# Substitutions in a minibinder designed against KhpA

The target is the RNA-binding protein KhpA from the Terrabacteria group.

Target sequence: MEALIKTIVKPLVENPDKISVEVREESNKMIYHLTVHPEDVGKVIGKNGRIAKAIRTVVYAANSDSKKRIFLDIM

Starting binder sequence: SNYKSVELVRNGEVQKRFRLDPKPREKDGKTIYRFYVYDPDDEYYDDPDAVYGELIIDGDEVEVVLTFPELGKSAVITLLKSDFRVVN

All structures and outcomes described here are computed predictions, and none has been verified by measurement.

1. The first variant, F68Y, adds a hydroxyl to binder Phe68, a strand 6 residue that rests against target Leu12 and Ile51. Predicted binding moves downward from that of the starting design, which is retained. The variant cannot be placed reliably on the target, but a plausible reason is that these nonpolar side chains offer the hydroxyl no hydrogen-bond partner.

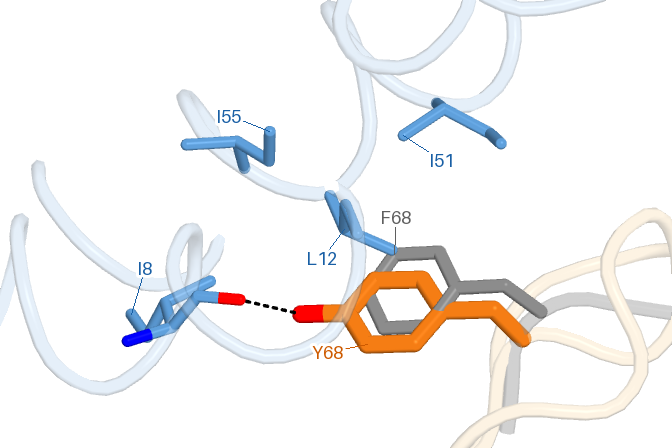
F68Y with target Ile8, Leu12, Ile51 and Ile55, showing the old side chain in gray, the new one in orange and target residues in blue. In every panel, a dashed line is a polar contact in that particular model; the text follows the consensus of the predictions, so the two can differ.

2. V37N replaces a binder loop valine that touches target Ala54 and Thr57. Judged against the best design so far, it confers diminished predicted binding and is set aside. No dependable arrangement of the complex emerges. An amide probably pays more than valine to shed water against this helical surface.

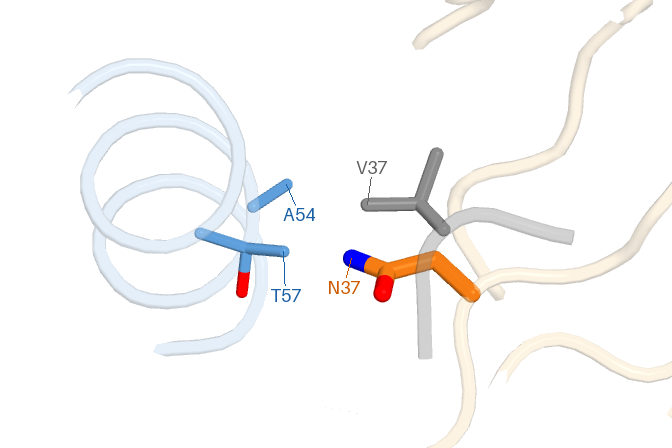
V37N beside target Ala54 and Thr57.

3. E70Y alters binder Glu70, a loop residue that contacts target Gly46, Lys47 and Ile51, hydrogen-bonds to the Lys47 backbone and forms a salt bridge with target Arg50. Modelled affinity decreases relative to the best design so far, and the variant is dropped. Its position on the target is uncertain, but a bulky, neutral ring is unlikely to reproduce the carboxylate's polar interactions.

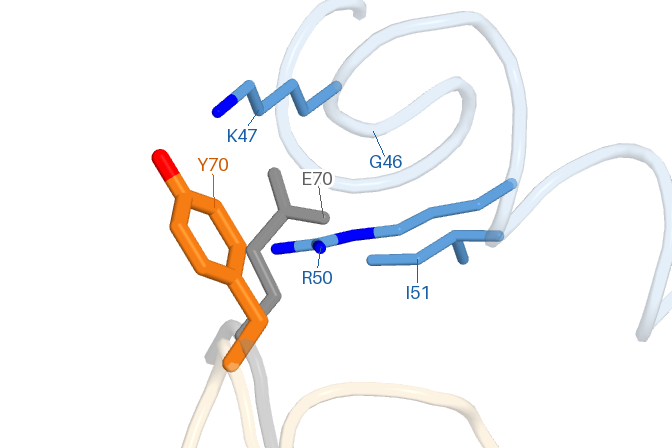
E70Y with target Gly46, Lys47, Arg50 and Ile51.

4. L71E puts a charge on binder loop position 71, where leucine lies against target Leu12, Lys43 and Ile51. The predicted direction of binding is downward, so leucine stays. The new contacts cannot be assigned with confidence. Although glutamate could in principle pair with target Lys43, the site seems to need nonpolar packing more.

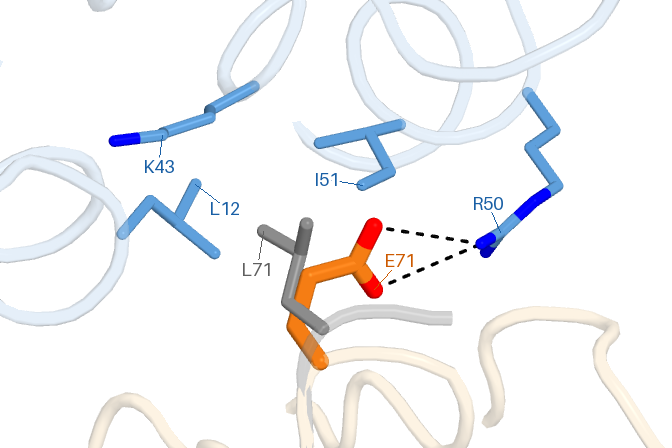
L71E among target Leu12, Lys43, Arg50 and Ile51.

5. F68I exchanges the binder ring that meets target Leu12 and Ile51 for a branched aliphatic group. Against the best design so far, it confers weaker computed binding and is not kept. Ile68 reaches both residues, but other contacts shift: binder Val37 loses target Thr57, for example, while binder Leu66 gains target Ala54. Together with F68Y, this suggests that both the shape and the nonpolar character of phenylalanine matter.

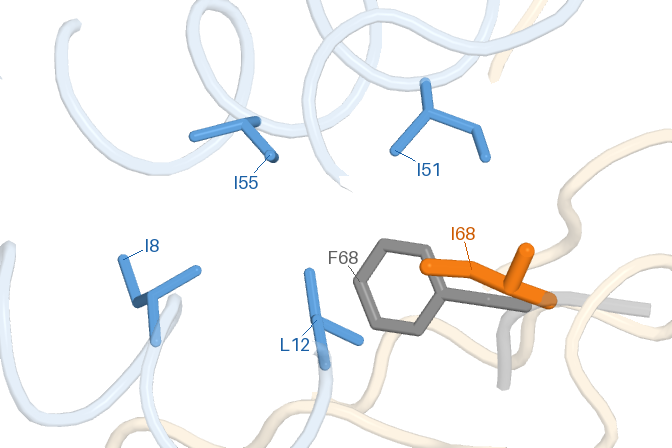
F68I with target Ile8, Leu12, Ile51 and Ile55.

6. Y44E replaces a binder loop tyrosine that lies along target Asn48, Arg50 and Lys53 and hydrogen-bonds to the Asn48 backbone. Predicted affinity roughly matches that of the best design so far, which remains unchanged. Glu44 keeps contact with target Arg50 and forms a salt bridge with Lys53, which may offset the lost ring and hydrogen bond.

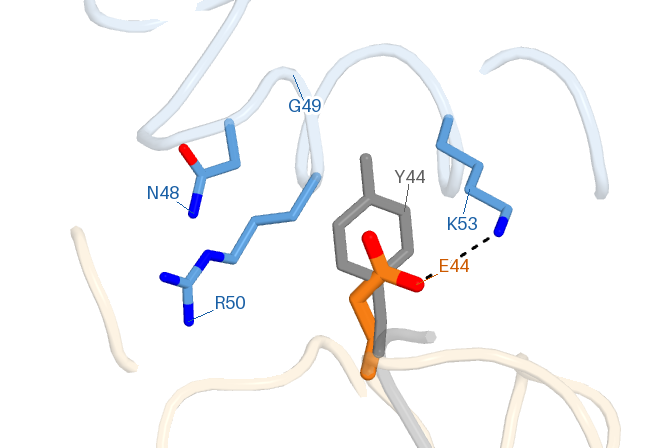
Y44E beside target Asn48, Gly49, Arg50 and Lys53.

7. K73I changes a lysine on binder strand 7 that only grazes target Pro11 and Leu12. Predicted binding moves sharply downward, and the substitution is discarded. The variant has no reliable docked position, and the faint original contacts do not explain so large a loss.

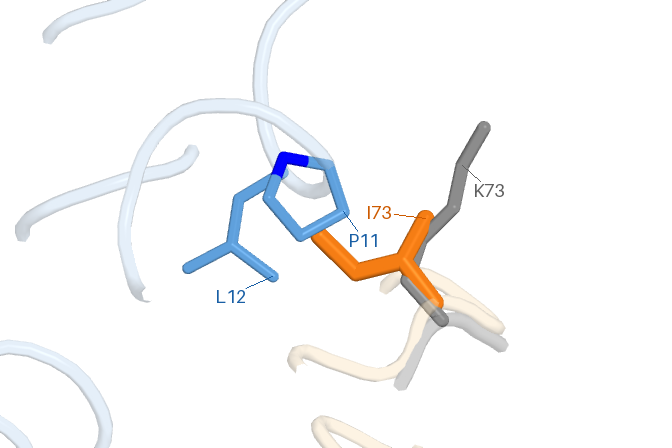
K73I, superimposed on the earlier design's pose, with target Pro11 and Leu12.

8. E70N puts a shorter, neutral side chain in place of the binder glutamate that links the target's Lys47 backbone and Arg50. Judged against the best design so far, it confers greatly diminished predicted binding, so Glu70 remains. The bound geometry is unresolved. Polarity alone appears insufficient, perhaps because the site requires both charge and reach.

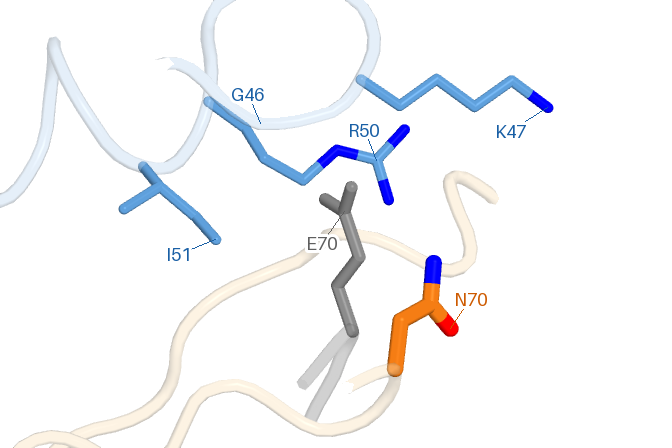
E70N, superimposed on the earlier design's pose, with target Gly46, Lys47, Arg50 and Ile51.

9. Y44F removes the hydroxyl from binder Tyr44, which touches target Asn48, Arg50 and Lys53 and hydrogen-bonds to the Asn48 backbone. Modelled affinity increases greatly, and this variant becomes the best design so far, carrying Phe44 forward. The hydrogen bond disappears, but the ring keeps its neighbours and adds target Gly49. Elsewhere, binder Asp42 gains packing against target Lys53 and binder Leu79 reaches target Ala3 and Leu4, while binder Leu8 loses target Ala62. As with Y44E, the hydrogen bond seems dispensable, and the plain ring may sit more snugly against the target loop.

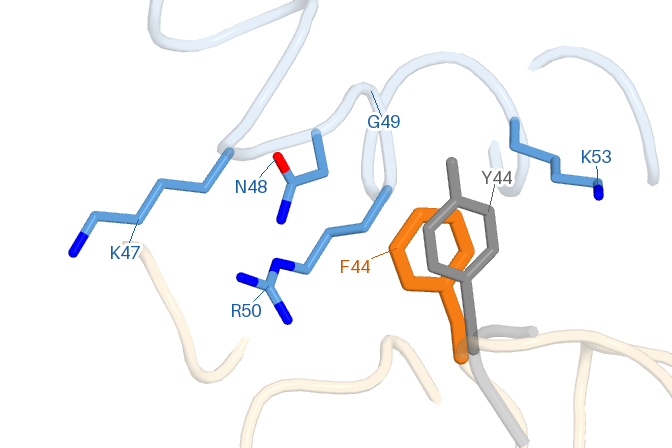
Y44F with target Lys47, Asn48, Gly49, Arg50 and Lys53.

10. Q15K introduces a positive charge on binder strand 2, where glutamine contacts target Ser64. Predicted binding shifts downward from the Y44F design, which is retained. Lys15 merely brushes target Ala61 and Ser66. Binder Leu79 and Leu80 lose their contacts at the target's N-terminus as binder Ile77 gains target Leu4, so the cost may partly reflect altered seating.

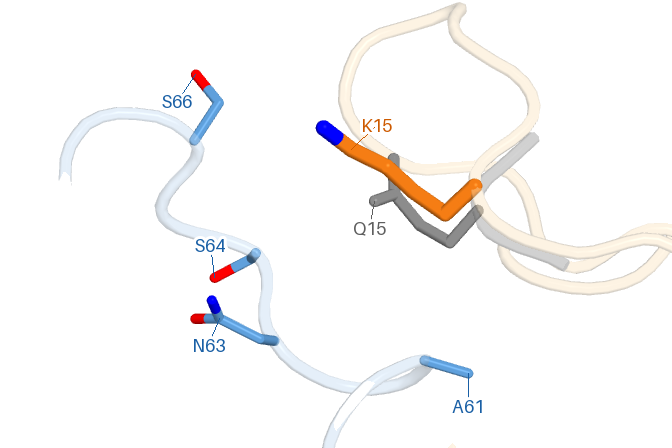
Q15K near target Ala61, Asn63, Ser64 and Ser66.

11. L71F enlarges the binder leucine that sits against target Leu12, Lys43 and Ile51. Compared with the best design so far, it confers much weaker predicted binding and is rejected. Phe71 keeps the same partners, but neighbouring Glu70 loses its contact with target Gly46 and its hydrogen bond to the Lys47 backbone, and binder Val51 leaves target Ile51. The larger ring probably props this region open.

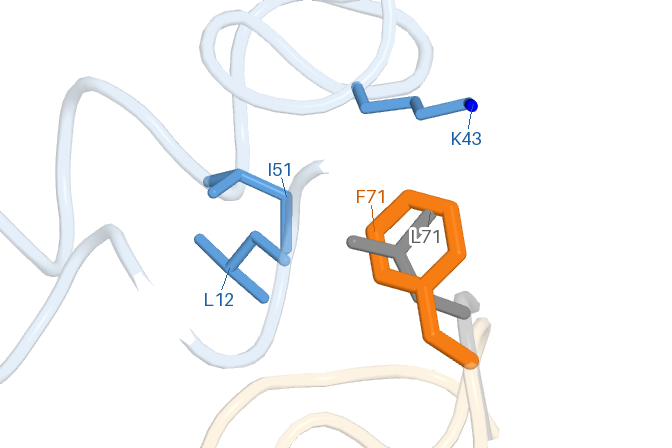
L71F among target Leu12, Lys43 and Ile51.

12. K16M removes the charge from a binder strand 2 lysine that touches target Ala61. Computed affinity falls far below that of the best design so far, so lysine is kept. Met16 meets target Val58 and Ala62 instead, while binder Leu8 loses target Ala61 and binder Arg10 loses both target Ser64 and a hydrogen bond to the Ala62 backbone. Methionine may gain its nonpolar contacts by displacing its neighbours.

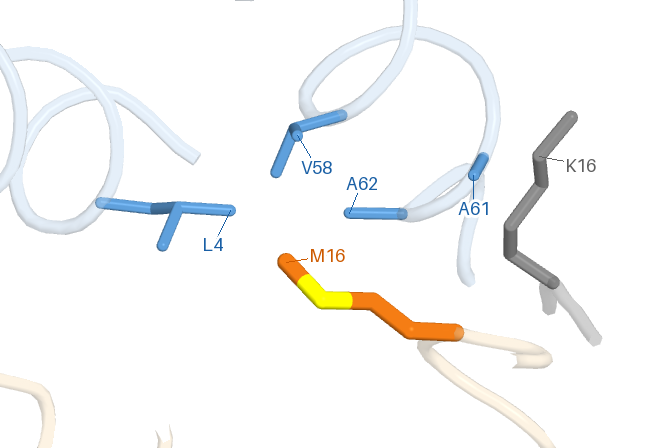
K16M, with the old binder superimposed on the new pose, beside target Leu4, Val58, Ala61 and Ala62.

13. L8I moves the branch point of a binder strand 1 side chain that rests on target Ala61. The expected direction of binding is downward, and the substitution is not adopted. Ile8 scarcely reaches that alanine. Binder Phe18 gains target Thr57 and Ala61, but binder Leu79 and Leu80 lose the target's N-terminus, suggesting that leucine's shape helps seat the sheet.

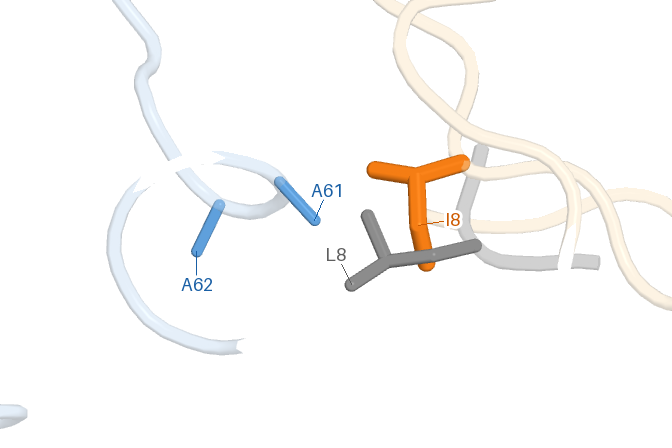
L8I beside target Ala61 and Ala62.

14. E70L places a hydrocarbon where binder Glu70 engages target Gly46, Lys47, Arg50 and Ile51. Judged against the best design so far, it confers markedly diminished modelled binding and is dropped. Leu70 touches only target Arg50, with neither salt bridge nor hydrogen bond, and binder Phe44 loses target Gly49. Similar bulk apparently cannot stand in for the carboxylate.

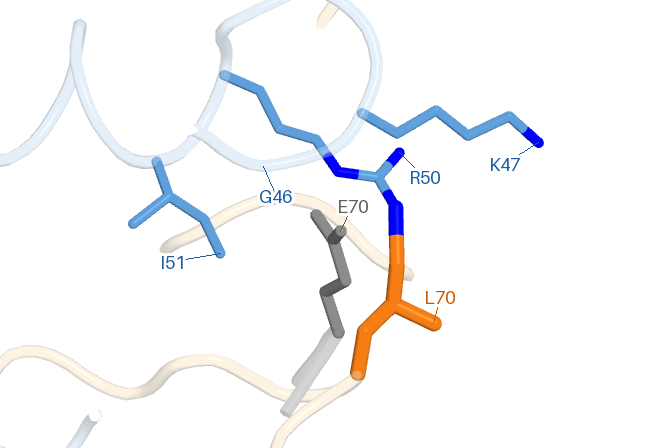
E70L with target Gly46, Lys47, Arg50 and Ile51.

15. I56V shortens a binder strand 5 residue that has no persistent contact with the target. Predicted affinity decreases relative to the best design so far, so isoleucine stays. Val56 likewise makes no lasting contact, although binder Arg10 loses its hydrogen bond to target Ala62 and binder Phe18 gains target Ala61. The effect is presumably indirect, perhaps through packing within the binder.

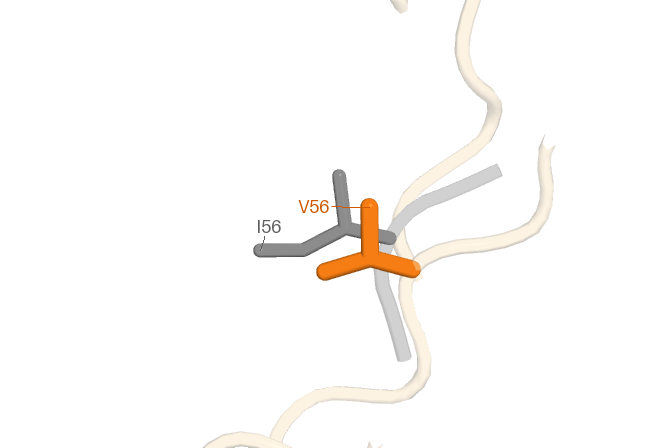
I56V, with no target residue near enough to be drawn.

16. E70S leaves a small hydroxyl side chain where binder Glu70 bonds to the target's Lys47 backbone and pairs with Arg50. Predicted binding turns steeply downward, and the variant is set aside. Ser70 only skims target Ile51, and binder Tyr38 loses its hydrogen bond to the target's Arg50 backbone. Like the other replacements here, serine lacks a carboxylate, which is the likeliest shared cause.

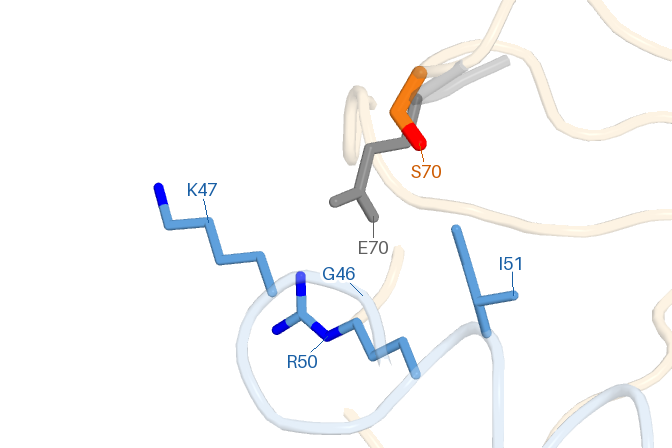
E70S with target Gly46, Lys47, Arg50 and Ile51.

17. N11D converts a binder loop asparagine, which touches and hydrogen-bonds to target Asp65, into an acid. Against the best design so far, it confers reduced predicted binding and is not retained. Asp11 holds no stable contact, and binder Leu79 and Leu80 again leave the target's N-terminus. Repulsion between the two aspartates is a reasonable explanation.

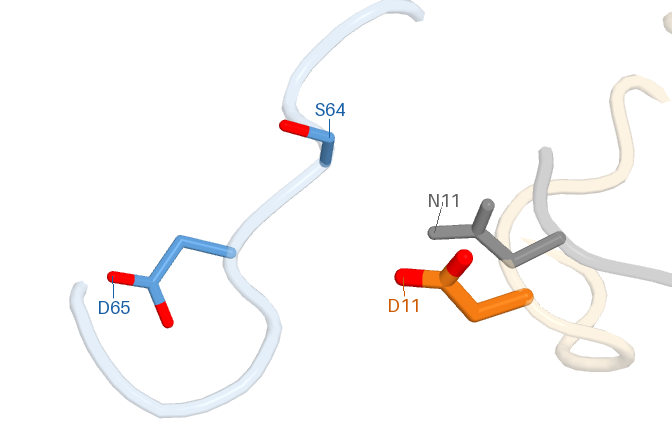
N11D near target Ser64 and Asp65.

18. L79E puts a carboxylate at a binder loop position where leucine contacts target Ala3 and Leu4. Modelled affinity increases relative to the best design so far, and the substitution is kept. Glu79 preserves both contacts and also touches and hydrogen-bonds to target Thr7, although binder Leu66 loses target Ile8. Glutamate's methylene groups probably maintain the packing while its tip finds a polar partner.

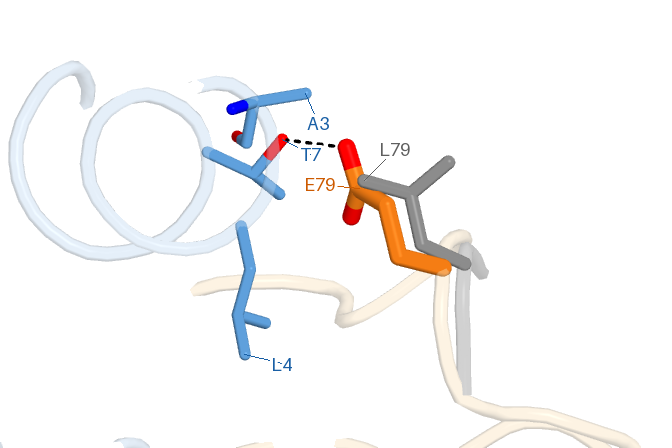
L79E beside target Ala3, Leu4 and Thr7.

The best design overall is Y44F/L79E, which has a confidently modelled interface and is predicted to bind far better than the starting design.

Final binder sequence: SNYKSVELVRNGEVQKRFRLDPKPREKDGKTIYRFYVYDPDDEFYDDPDAVYGELIIDGDEVEVVLTFPELGKSAVITELKSDFRVVN

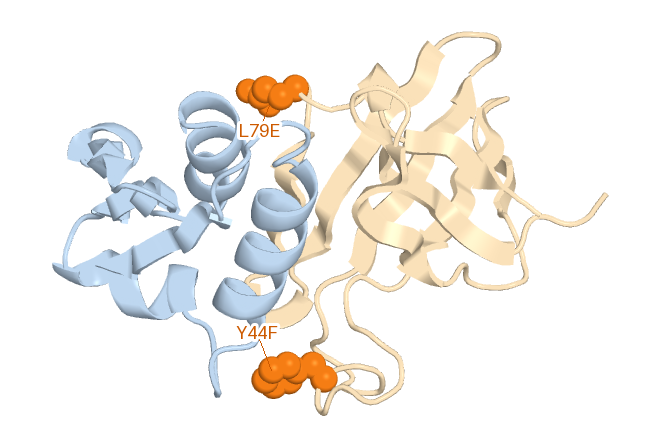
The whole final complex, with the target in pale blue, the binder in pale orange and the Y44F/L79E side chains as orange spheres.

The predictions favor a binder that combines acidic groups and aromatic rings around the target segment from Gly46 to Lys53. Binder position 70 is best held by glutamate, which engages both the target's Lys47 backbone and Arg50; tyrosine, asparagine, leucine and serine all lower predicted binding. Position 44 prefers phenylalanine to tyrosine or glutamate. Binder Asp47 and Asp49 also pair with target Arg50, binder Asp42 pairs with target Lys53, and binder Tyr38 bonds to the target's Arg50 backbone, although no variant tests these residues.

On the target's nonpolar surfaces, the predictions favor a close match of shape. Binder Phe68 and Leu71 suit target Leu12 and Ile51, binder Val37 suits target Ala54 and Thr57, and binder Leu8 suits target Ala61. Toward the edges, they favor binder Glu79 facing target Thr7 and a neutral Asn11 facing target Asp65.

The changes to avoid, on these predictions, are added polarity at binder positions 37, 68 and 71, extra bulk at 71, isoleucine at 8 or 68, and an acid at 11. Nor is sparse contact a sign that a position is free to change, since binder Gln15, Lys16, Ile56 and Lys73 are all favored over their replacements, the two lysines by a wide margin.